Tuning a minibinder against a Lactococcus helix-turn-helix regulator

The starting design was an 85-residue helical minibinder set against a helix-turn-helix transcriptional regulator from Lactococcus. Every structure and binding effect described here was computed, not measured.

Target sequence: MHKNRLKEIRLEKGLTQKQLAQSLEVSPQMVLSWEKGLRNPKESTLEKIANALDVPVDYLTGKIYQIDLTVYEPSEDDIRAVKELIDNYFKKRKK

Starting design: SSAELAAAFDAALDEQLAQNLENDVAATERLDDLILRLLEQPSAPRELRRLVERFANADDEGSEGDIREFGRMFREVREILRRRR

Modelled complex:
């Protein structure tokens, strides 16, 4: 069973399993099974899920991560500083 | 234990069917969780793993087809577990 980020992202978007299932025209049980890893959505289904959640497919499959900074109303200098902090954290952790 | 999980699955499926809860997400989640716990056991039947893999890779259906597909899978799980007693 492949691990995915469906439940995490669905909750970030404030959706119930039923609401997501309605938009995808599947049963809520199917959304549950995808989240538990009992069912593997095909690539075309992953694209539909990603579109319904308004995220990239790579975010859904865990290939990328995104942080929405809009709530902080950041300046360009703020964004540059945060990027540097992130880079430094992961360089220190891995190396 | 494997025996306790199998008994819990059998009882949970009986309750779902007796109470007409095939459309109930919570009843489905309980059965799904029991299957996952059974697969974590070292003694997990190979038949169970093959069944769950077929279900995992099946094509998606409409919502009514989904519910029938879950029902079929749960009944097959119960048959496998009952043969192993």
């Amino acid at each position: 069973m492949h691990k995915n980020r469906l439940k995490e992202i669905r909750l970030e978007k404030g959706l119930t399993q039923k609401q997501l299932a309605q938009s995808l025209e599947v049963s809520p049980q199917m959304v549950l099974s995808w989240e538990k890893g009992l069912r593997n959505p095909k690539e075309s289904t992953l694209e539909k899920i990603a579109n319904a959640l308004d995220v990239p497919v790579d975010y859904l499959t865990g290939k990328i991560y995104q942080i929405d900074l809009t709530v902080y109303e950041p300046s360009e200098d703020d964004i540059r500083a945060v990027k540097e902090l992130i880079d430094n954290y992961f360089k220190k952790r891995k190396k | 234990s494997s025996a306790e999980l199998a008994a819990a699955f059998d009882a949970a499926l009986d309750e779902q069917l007796a109470q007409n809860l095939e459309n109930d997400v919570a009843a489905t989640e309980r059965l799904d969780d029991l299957i996952l716990r059974l697969l974590e056991q070292p003694s997990a039947p190979r038949e169970l793993r093959r069944l769950v893999e077929r279900f995992a890779n099946a094509d998606d259906e409409g919502s009514e087809g989904d519910i029938r597909e879950f029902g079929r899978m749960f009944r097959e799980v119960r048959e496998i577990l009952r043969r192993r007693r």

Target residues are labelled as such throughout; all others are the binder's. On helix 2, Val25 and Thr28 lay against the patch of target Pro28, Gln29 and Leu32, Glu29 and Asp33 formed salt bridges with target Lys36, and Asp32 and Leu36 rested on target Leu38. The end of helix 3 and the following loop, Phe55 through Asp60, engaged target Arg39, Asn40, Lys42 and Thr45. From helix 4, Asp66 hydrogen-bonded to target Ser27, Glu69 paired with target Arg39, and Phe70 covered target Gln29, Met30 and Ser33. Each mutant was made from, and compared with, the best design up to that point, called the working design.

1. Ala58→Gln + Asp66→Phe: predicted binding deteriorated sharply versus the working design. The Ala58 backbone had hydrogen-bonded to target Arg39, and Asp66 to both the backbone and side chain of target Ser27. The mutant could not be placed reliably. Phenylalanine cannot replace those aspartate bonds, a plausible cause, although the two mutations were not separated.

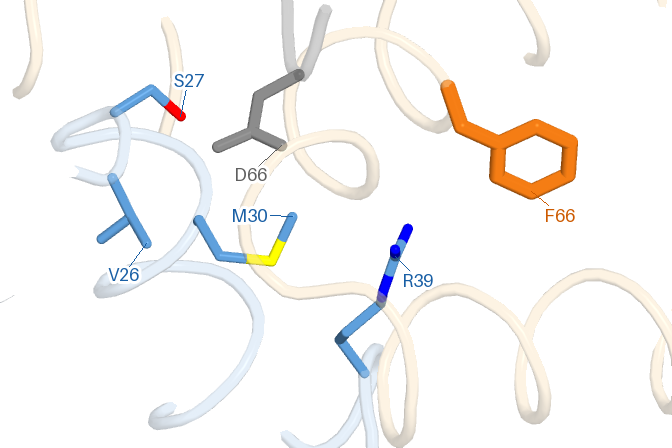
Asp66→Phe laid onto the earlier pose, with the old side chain gray, the new one orange, and target Val26, Ser27, Met30 and Arg39 blue. Each close-up shows one of several predicted models, with close polar atoms joined by dashes; some don't hold up in repeat predictions, and the text doesn't count them.

2. Model output for Phe55→Tyr + Glu61→Met showed essentially unaltered binding, so neither was kept. Phe55 had leaned on target Arg39, whereas Tyr55 hydrogen-bonded to it through the binder backbone. Met61 lost Glu61's faint contact with target Val26. Target Arg39 also gained packing from Phe70 but lost its bonds to the Ala58 and Asp59 backbones, so the changes may have cancelled out.

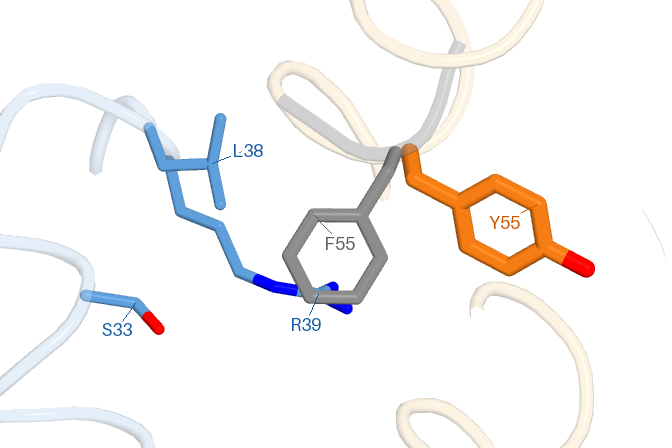
Phe55→Tyr beside target Ser33, Leu38 and Arg39.

3. For the Leu36→Gln + Val52→Tyr mutant, predicted binding was far worse. Leu36 had sat against target Leu38, while Gln36 only grazed target Lys36. Tyr52 did settle against target Leu38, which Val52 had hardly reached. Losing the leucine's hydrophobic contact, accommodating a large ring, or both could have been responsible.

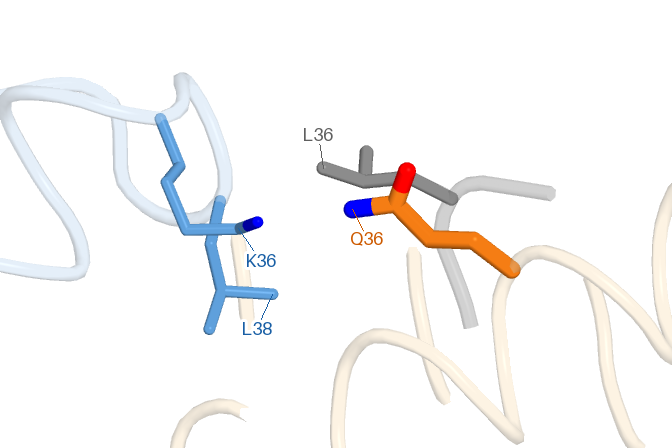
Leu36→Gln with target Lys36 and Leu38.

4. Asp59→Trp + Asp66→Trp: computed binding fell steeply, and no dependable pose emerged. Asp59 had supplied a salt bridge to target Lys42 and a backbone hydrogen bond to target Arg39, while Asp66 had held target Ser27. Two bulky indoles were probably a poor exchange for small carboxylates at these polar sites.

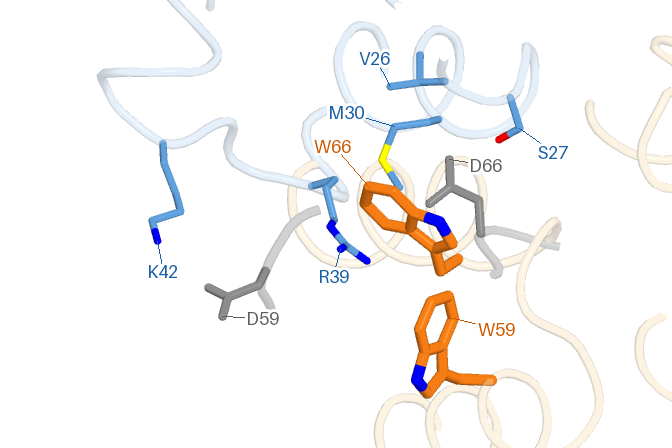
Asp59→Trp + Asp66→Trp laid onto the earlier pose, near target Ser27, Met30, Arg39 and Lys42.

5. Model output for Glu22→Ala indicated impaired binding. Both residues merely brushed target Gln29 from their loop. The backbone hydrogen bond to that glutamine passed from Asn23 to Leu21, and Leu36 picked up packing against target Lys36. These small rearrangements did not clearly explain the loss.

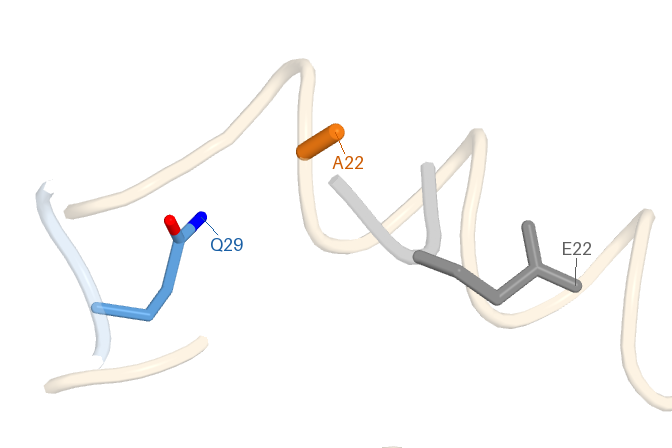
Glu22→Ala near target Gln29, with the old binder laid onto the new pose.

6. The Phe55→Ile + Phe70→Ala mutant was predicted to bind much worse. Phe55 had lain against target Arg39, and Phe70 had spanned target Gln29, Met30 and Ser33. With both rings gone, the binder's position became uncertain. Alanine could hardly cover the same surface, but the share owed to each mutation remained unknown.

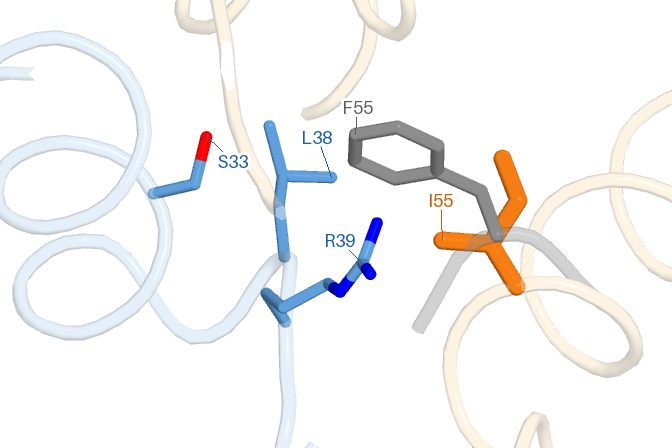
Phe55→Ile laid onto the earlier pose, with target Ser33, Leu38 and Arg39.

7. Val52→Met: modelled binding dropped far below that of the working design. Val52, in helix 3, had only skimmed target Leu38, so lost contacts explained little, and the mutant gave no trustworthy complex to inspect. A longer side chain may have crowded this spot, which would also fit the tyrosine in mutant 3.

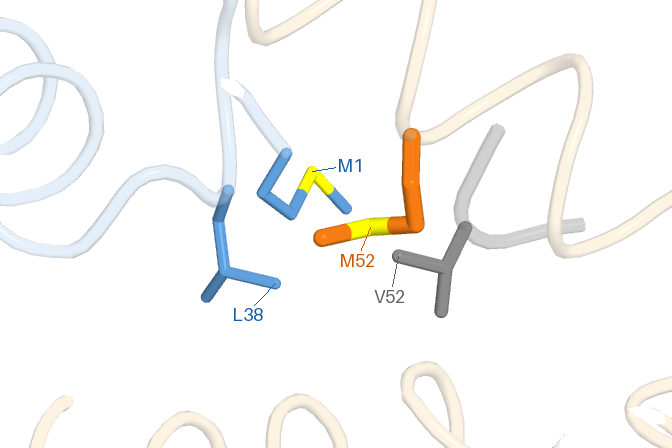
Val52→Met laid onto the earlier pose, near target Met1 and Leu38.

8. Model output for Asp60→Gly + Glu69→Asp showed severely impaired binding, with no convincing placement. Both original acids had formed salt bridges with target Arg39, and Asp60 had also hydrogen-bonded to target Thr45. Removing one carboxylate and shortening the other's reach probably left the arginine poorly partnered.

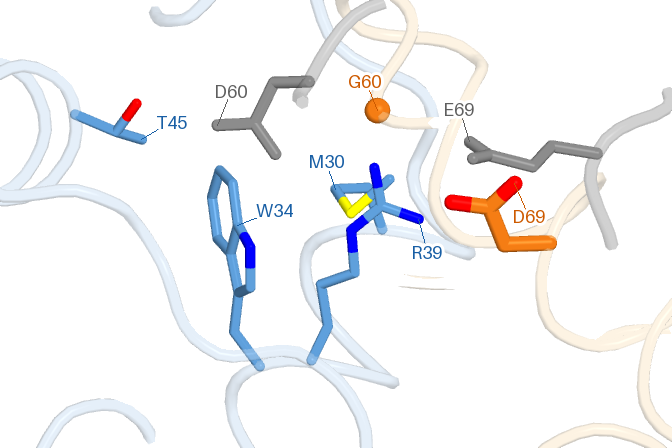
Asp60→Gly + Glu69→Asp laid onto the earlier pose, with target Met30, Trp34, Arg39 and Thr45.

9. For Glu29→Thr + Asp66→Leu, the interface was predicted to be far weaker, and its geometry was unresolved. Glu29 had lain along target Leu32 and Lys36, pairing with the lysine's charge. Threonine is short and neutral, and a leucine side chain cannot hydrogen-bond to target Ser27. Another replacement of Asp66 had thus fared badly, though again alongside a second mutation.

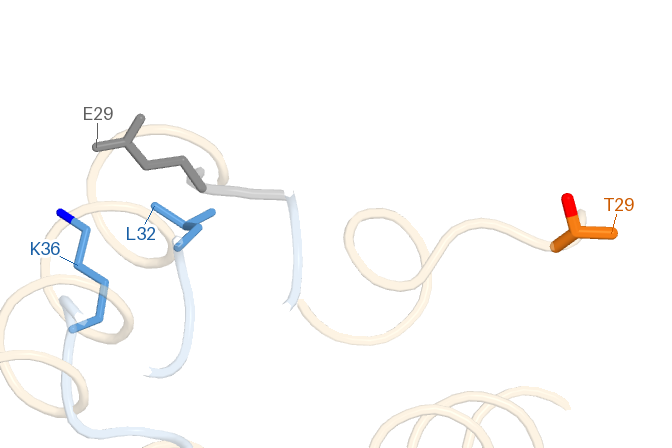
Glu29→Thr laid onto the earlier pose, beside target Leu32 and Lys36.

10. Glu22→Arg + Ser63→Leu: predicted binding deteriorated greatly. Glu22 had been at the fringe of target Gln29, and Ser63 had nestled against target Val26 and Ser27. No reliable pose was found for the mutant. Leucine may have been too large for that loop position, and the charge reversal may have been unwelcome near a target face bearing several basic residues.

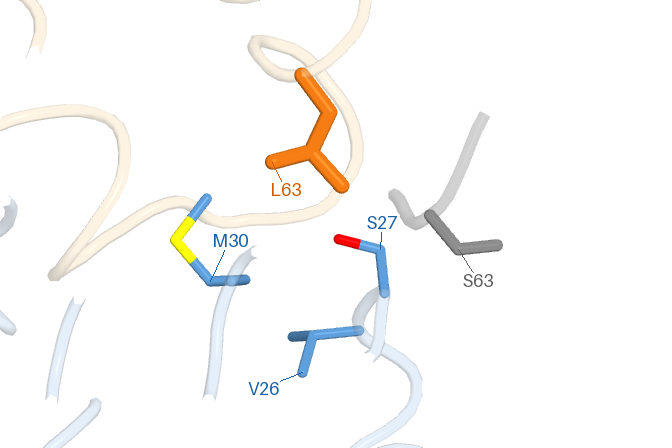
Ser63→Leu laid onto the earlier pose, with target Val26, Ser27 and Met30.

11. Model output for Glu61→Trp + Ile67→Arg showed little change in binding. Where Glu61 had scarcely reached target Val26, Trp61 lay against target Met30 and Arg39. Arg67 gave up Ile67's slight contact with target Gln29. Asn23's bond to target Gln29 and Glu69's salt bridge to target Arg39 also disappeared, perhaps offsetting the new packing.

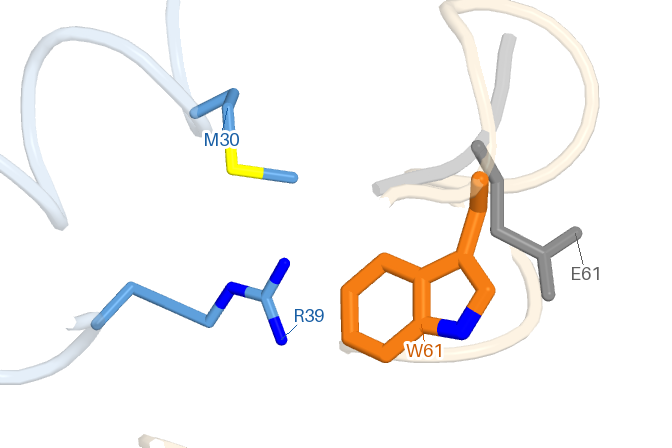
Glu61→Trp with target Met30 and Arg39.

12. The Leu36→Trp mutant was predicted to bind about the same, leaving the starting sequence as the working design. Tryptophan retained leucine's contact with target Leu38, extended to target Gly37 and hydrogen-bonded to the backbone of target Lys36. The site apparently had room for a larger hydrophobic residue, but the extra contacts brought no clear benefit.

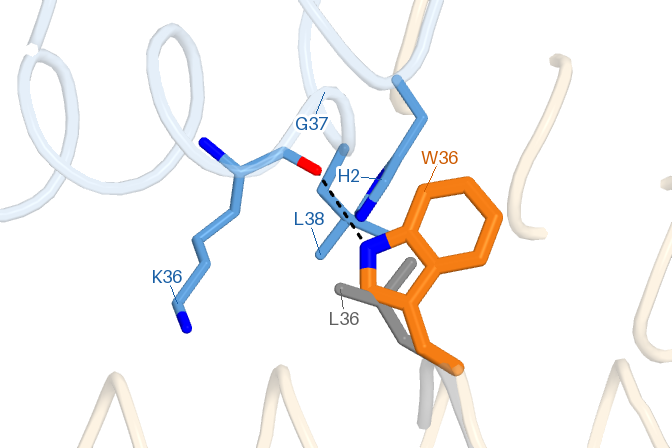
Leu36→Trp among target His2, Lys36, Gly37 and Leu38.

13. Gln16→Phe + Ser63→Gly: predicted binding improved, and this became the working design. Position 16, in helix 1, had no lasting target contact before or after. Ser63 had pressed against target Val26 and Ser27, whereas Gly63 only brushed target Glu25 and Val26. Asn23 lost its bond to target Gln29, and Asp66 its packing against target Ser27. The contacts therefore did not explain the gain. Glycine might have relaxed the loop, or phenylalanine steadied the fold.

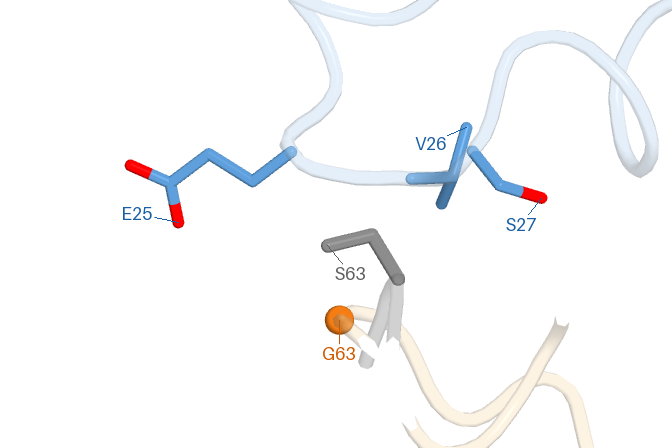
Ser63→Gly beside target Glu25, Val26 and Ser27.

14. Model output for Glu22→Ser + Val25→Ile showed binding on a par with the new working design, and the pair was dropped. Glu22 by now made a backbone hydrogen bond to target Gln29, which serine preserved. Ile25 rested on target Pro28 as valine had. Neither interaction seemed to need the exact original side chain.

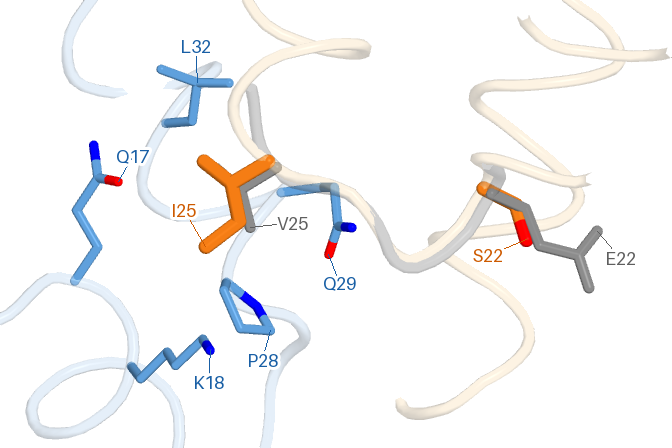
Glu22→Ser + Val25→Ile near target Gln17, Lys18, Pro28, Gln29 and Leu32.

15. For the Asp60→Gly mutant, computed binding was worse. Asp60 had formed a salt bridge with target Arg39 and hydrogen bonds to target Thr45 and the backbone of target Lys42. Glycine kept only a glancing contact with the arginine, and Asp59's backbone bond to it vanished too. Phe55 left target Leu38, and new packing by Leu36 and Phe70 did not compensate. Made alone, this mutation suggested that the carboxylate anchored the loop.

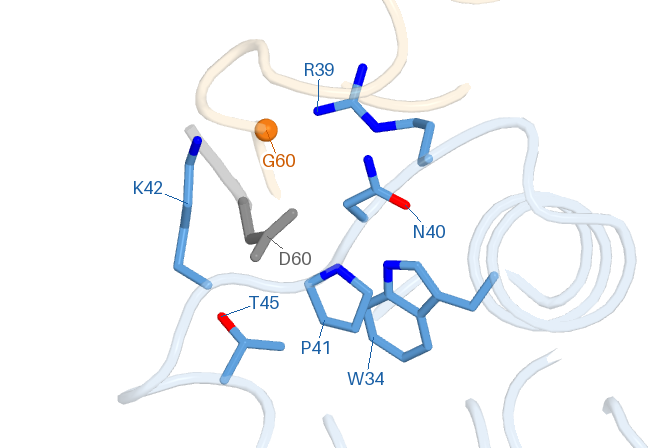
Asp60→Gly with target Trp34, Arg39, Lys42 and Thr45.

16. Asp32→Phe: modelled binding improved over the working design, and the mutation was carried forward. Aspartate had contacted only target Leu38, while phenylalanine reached across target Leu32, Ser33 and Leu38. A nonpolar ring likely suited two leucines better than a carboxylate, which is costly to strip of water. Asn23, Val25 and Ile67 also gained contacts with target Gln29, although Phe55 came off target Arg39.

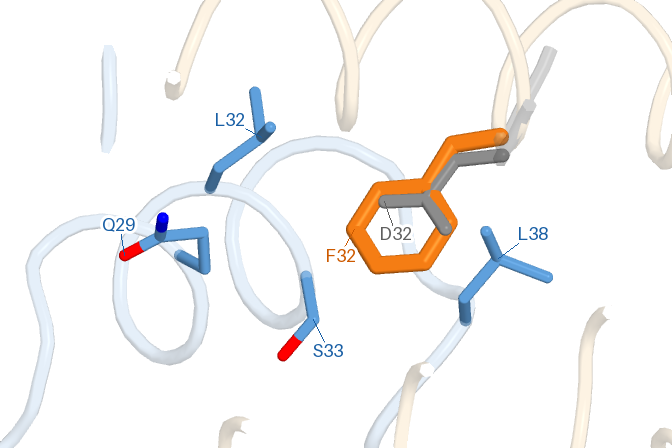
Asp32→Phe with target Gln29, Leu32, Ser33 and Leu38.

17. Model output for Ala58→Glu indicated roughly unaltered binding, so alanine stayed. Glutamate kept the backbone hydrogen bond to target Arg39 and added a salt bridge, and Phe55 returned to that arginine. With Asp60 and Glu69 already pairing with the same charge, another acid may have had little to offer.

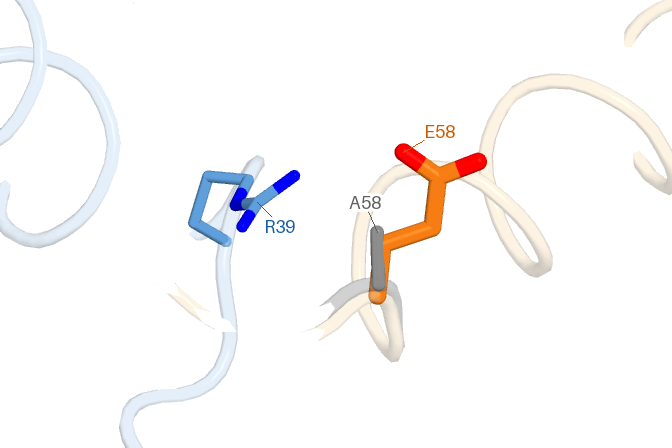
Ala58→Glu beside target Arg39.

18. The Phe32→Met + Asp66→Pro mutant was predicted to bind worse. Methionine still reached target Leu32, Ser33 and Leu38, but proline kept only the contact with target Met30, losing the hydrogen bonds to target Ser27. Thr28 also slipped off target Leu32, while Phe55 regained target Arg39. The missing bonds were a likely cause, though a cost from methionine could not be excluded.

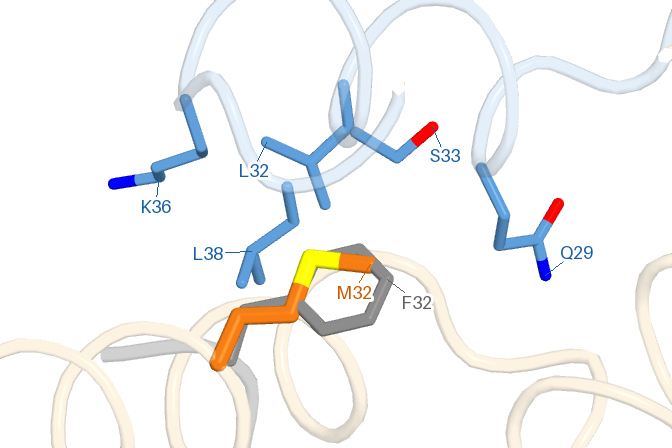
Phe32→Met among target Gln29, Leu32, Ser33, Lys36 and Leu38.

19. Phe32→Ser + Asp33→Glu: predicted binding deteriorated versus the working design. Glu33 preserved the salt bridge to target Lys36 and added packing, but Ser32 reduced the ring's broad coverage to a faint touch on target Leu38. Leu36 lost that leucine too, and Asn23 and Ile67 lost target Gln29, although Phe55 recovered target Arg39. Uncovering the hydrophobic patch seemed the likeliest explanation.

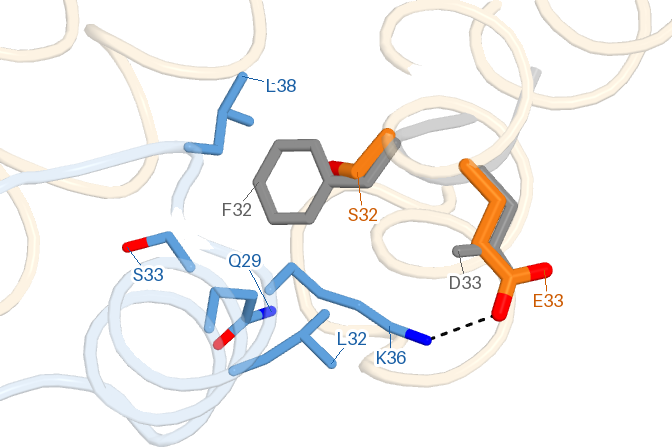
Phe32→Ser + Asp33→Glu with target Leu32, Ser33, Lys36 and Leu38.

The best design overall was mutant 16, carrying Gln16→Phe + Asp32→Phe + Ser63→Gly. It was predicted to bind far better than the start, with a confidently modelled interface.

Final design: SSAELAAAFDAALDEFLAQNLENDVAATERLFDLILRLLEQPSAPRELRRLVERFANADDEGGEGDIREFGRMFREVREILRRRR

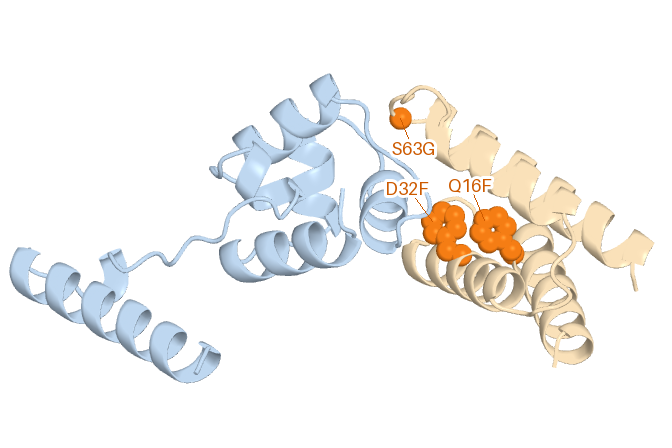
The final complex, with the target pale blue, the binder pale orange and the side chains that differ from the start as orange spheres.

Against this target, the predictions favored hydrophobic cover flanked by well-placed acids. The clearest gain came from an aromatic ring at binder position 32, over target Leu32, Ser33 and Leu38, with leucine or tryptophan acceptable nearby at 36. Val25, Thr28, Phe55, Ile67 and Phe70 supplied further packing. Among the acids, Asp60, facing target Arg39 and Thr45, had the most direct support. Asp66 at target Ser27 also looked important, though it was only changed in pairs. The final design also retained Glu29 and Asp33 at target Lys36, Asp59 at target Lys42, Glu69 at target Arg39, and hydrogen bonds from Ala56 and Asn57 to target Asn40.

The predictions also favored keeping valine at 52 and, less certainly, a small residue at 63, where glycine arrived together with Phe16. They argued against alanine at 22, removing both rings at 55 and 70, and trading the hydrogen-bonding acids for nonpolar residues. Extra contacts alone, whether from a bigger residue at 36 or another acid at target Arg39, did not improve predicted binding.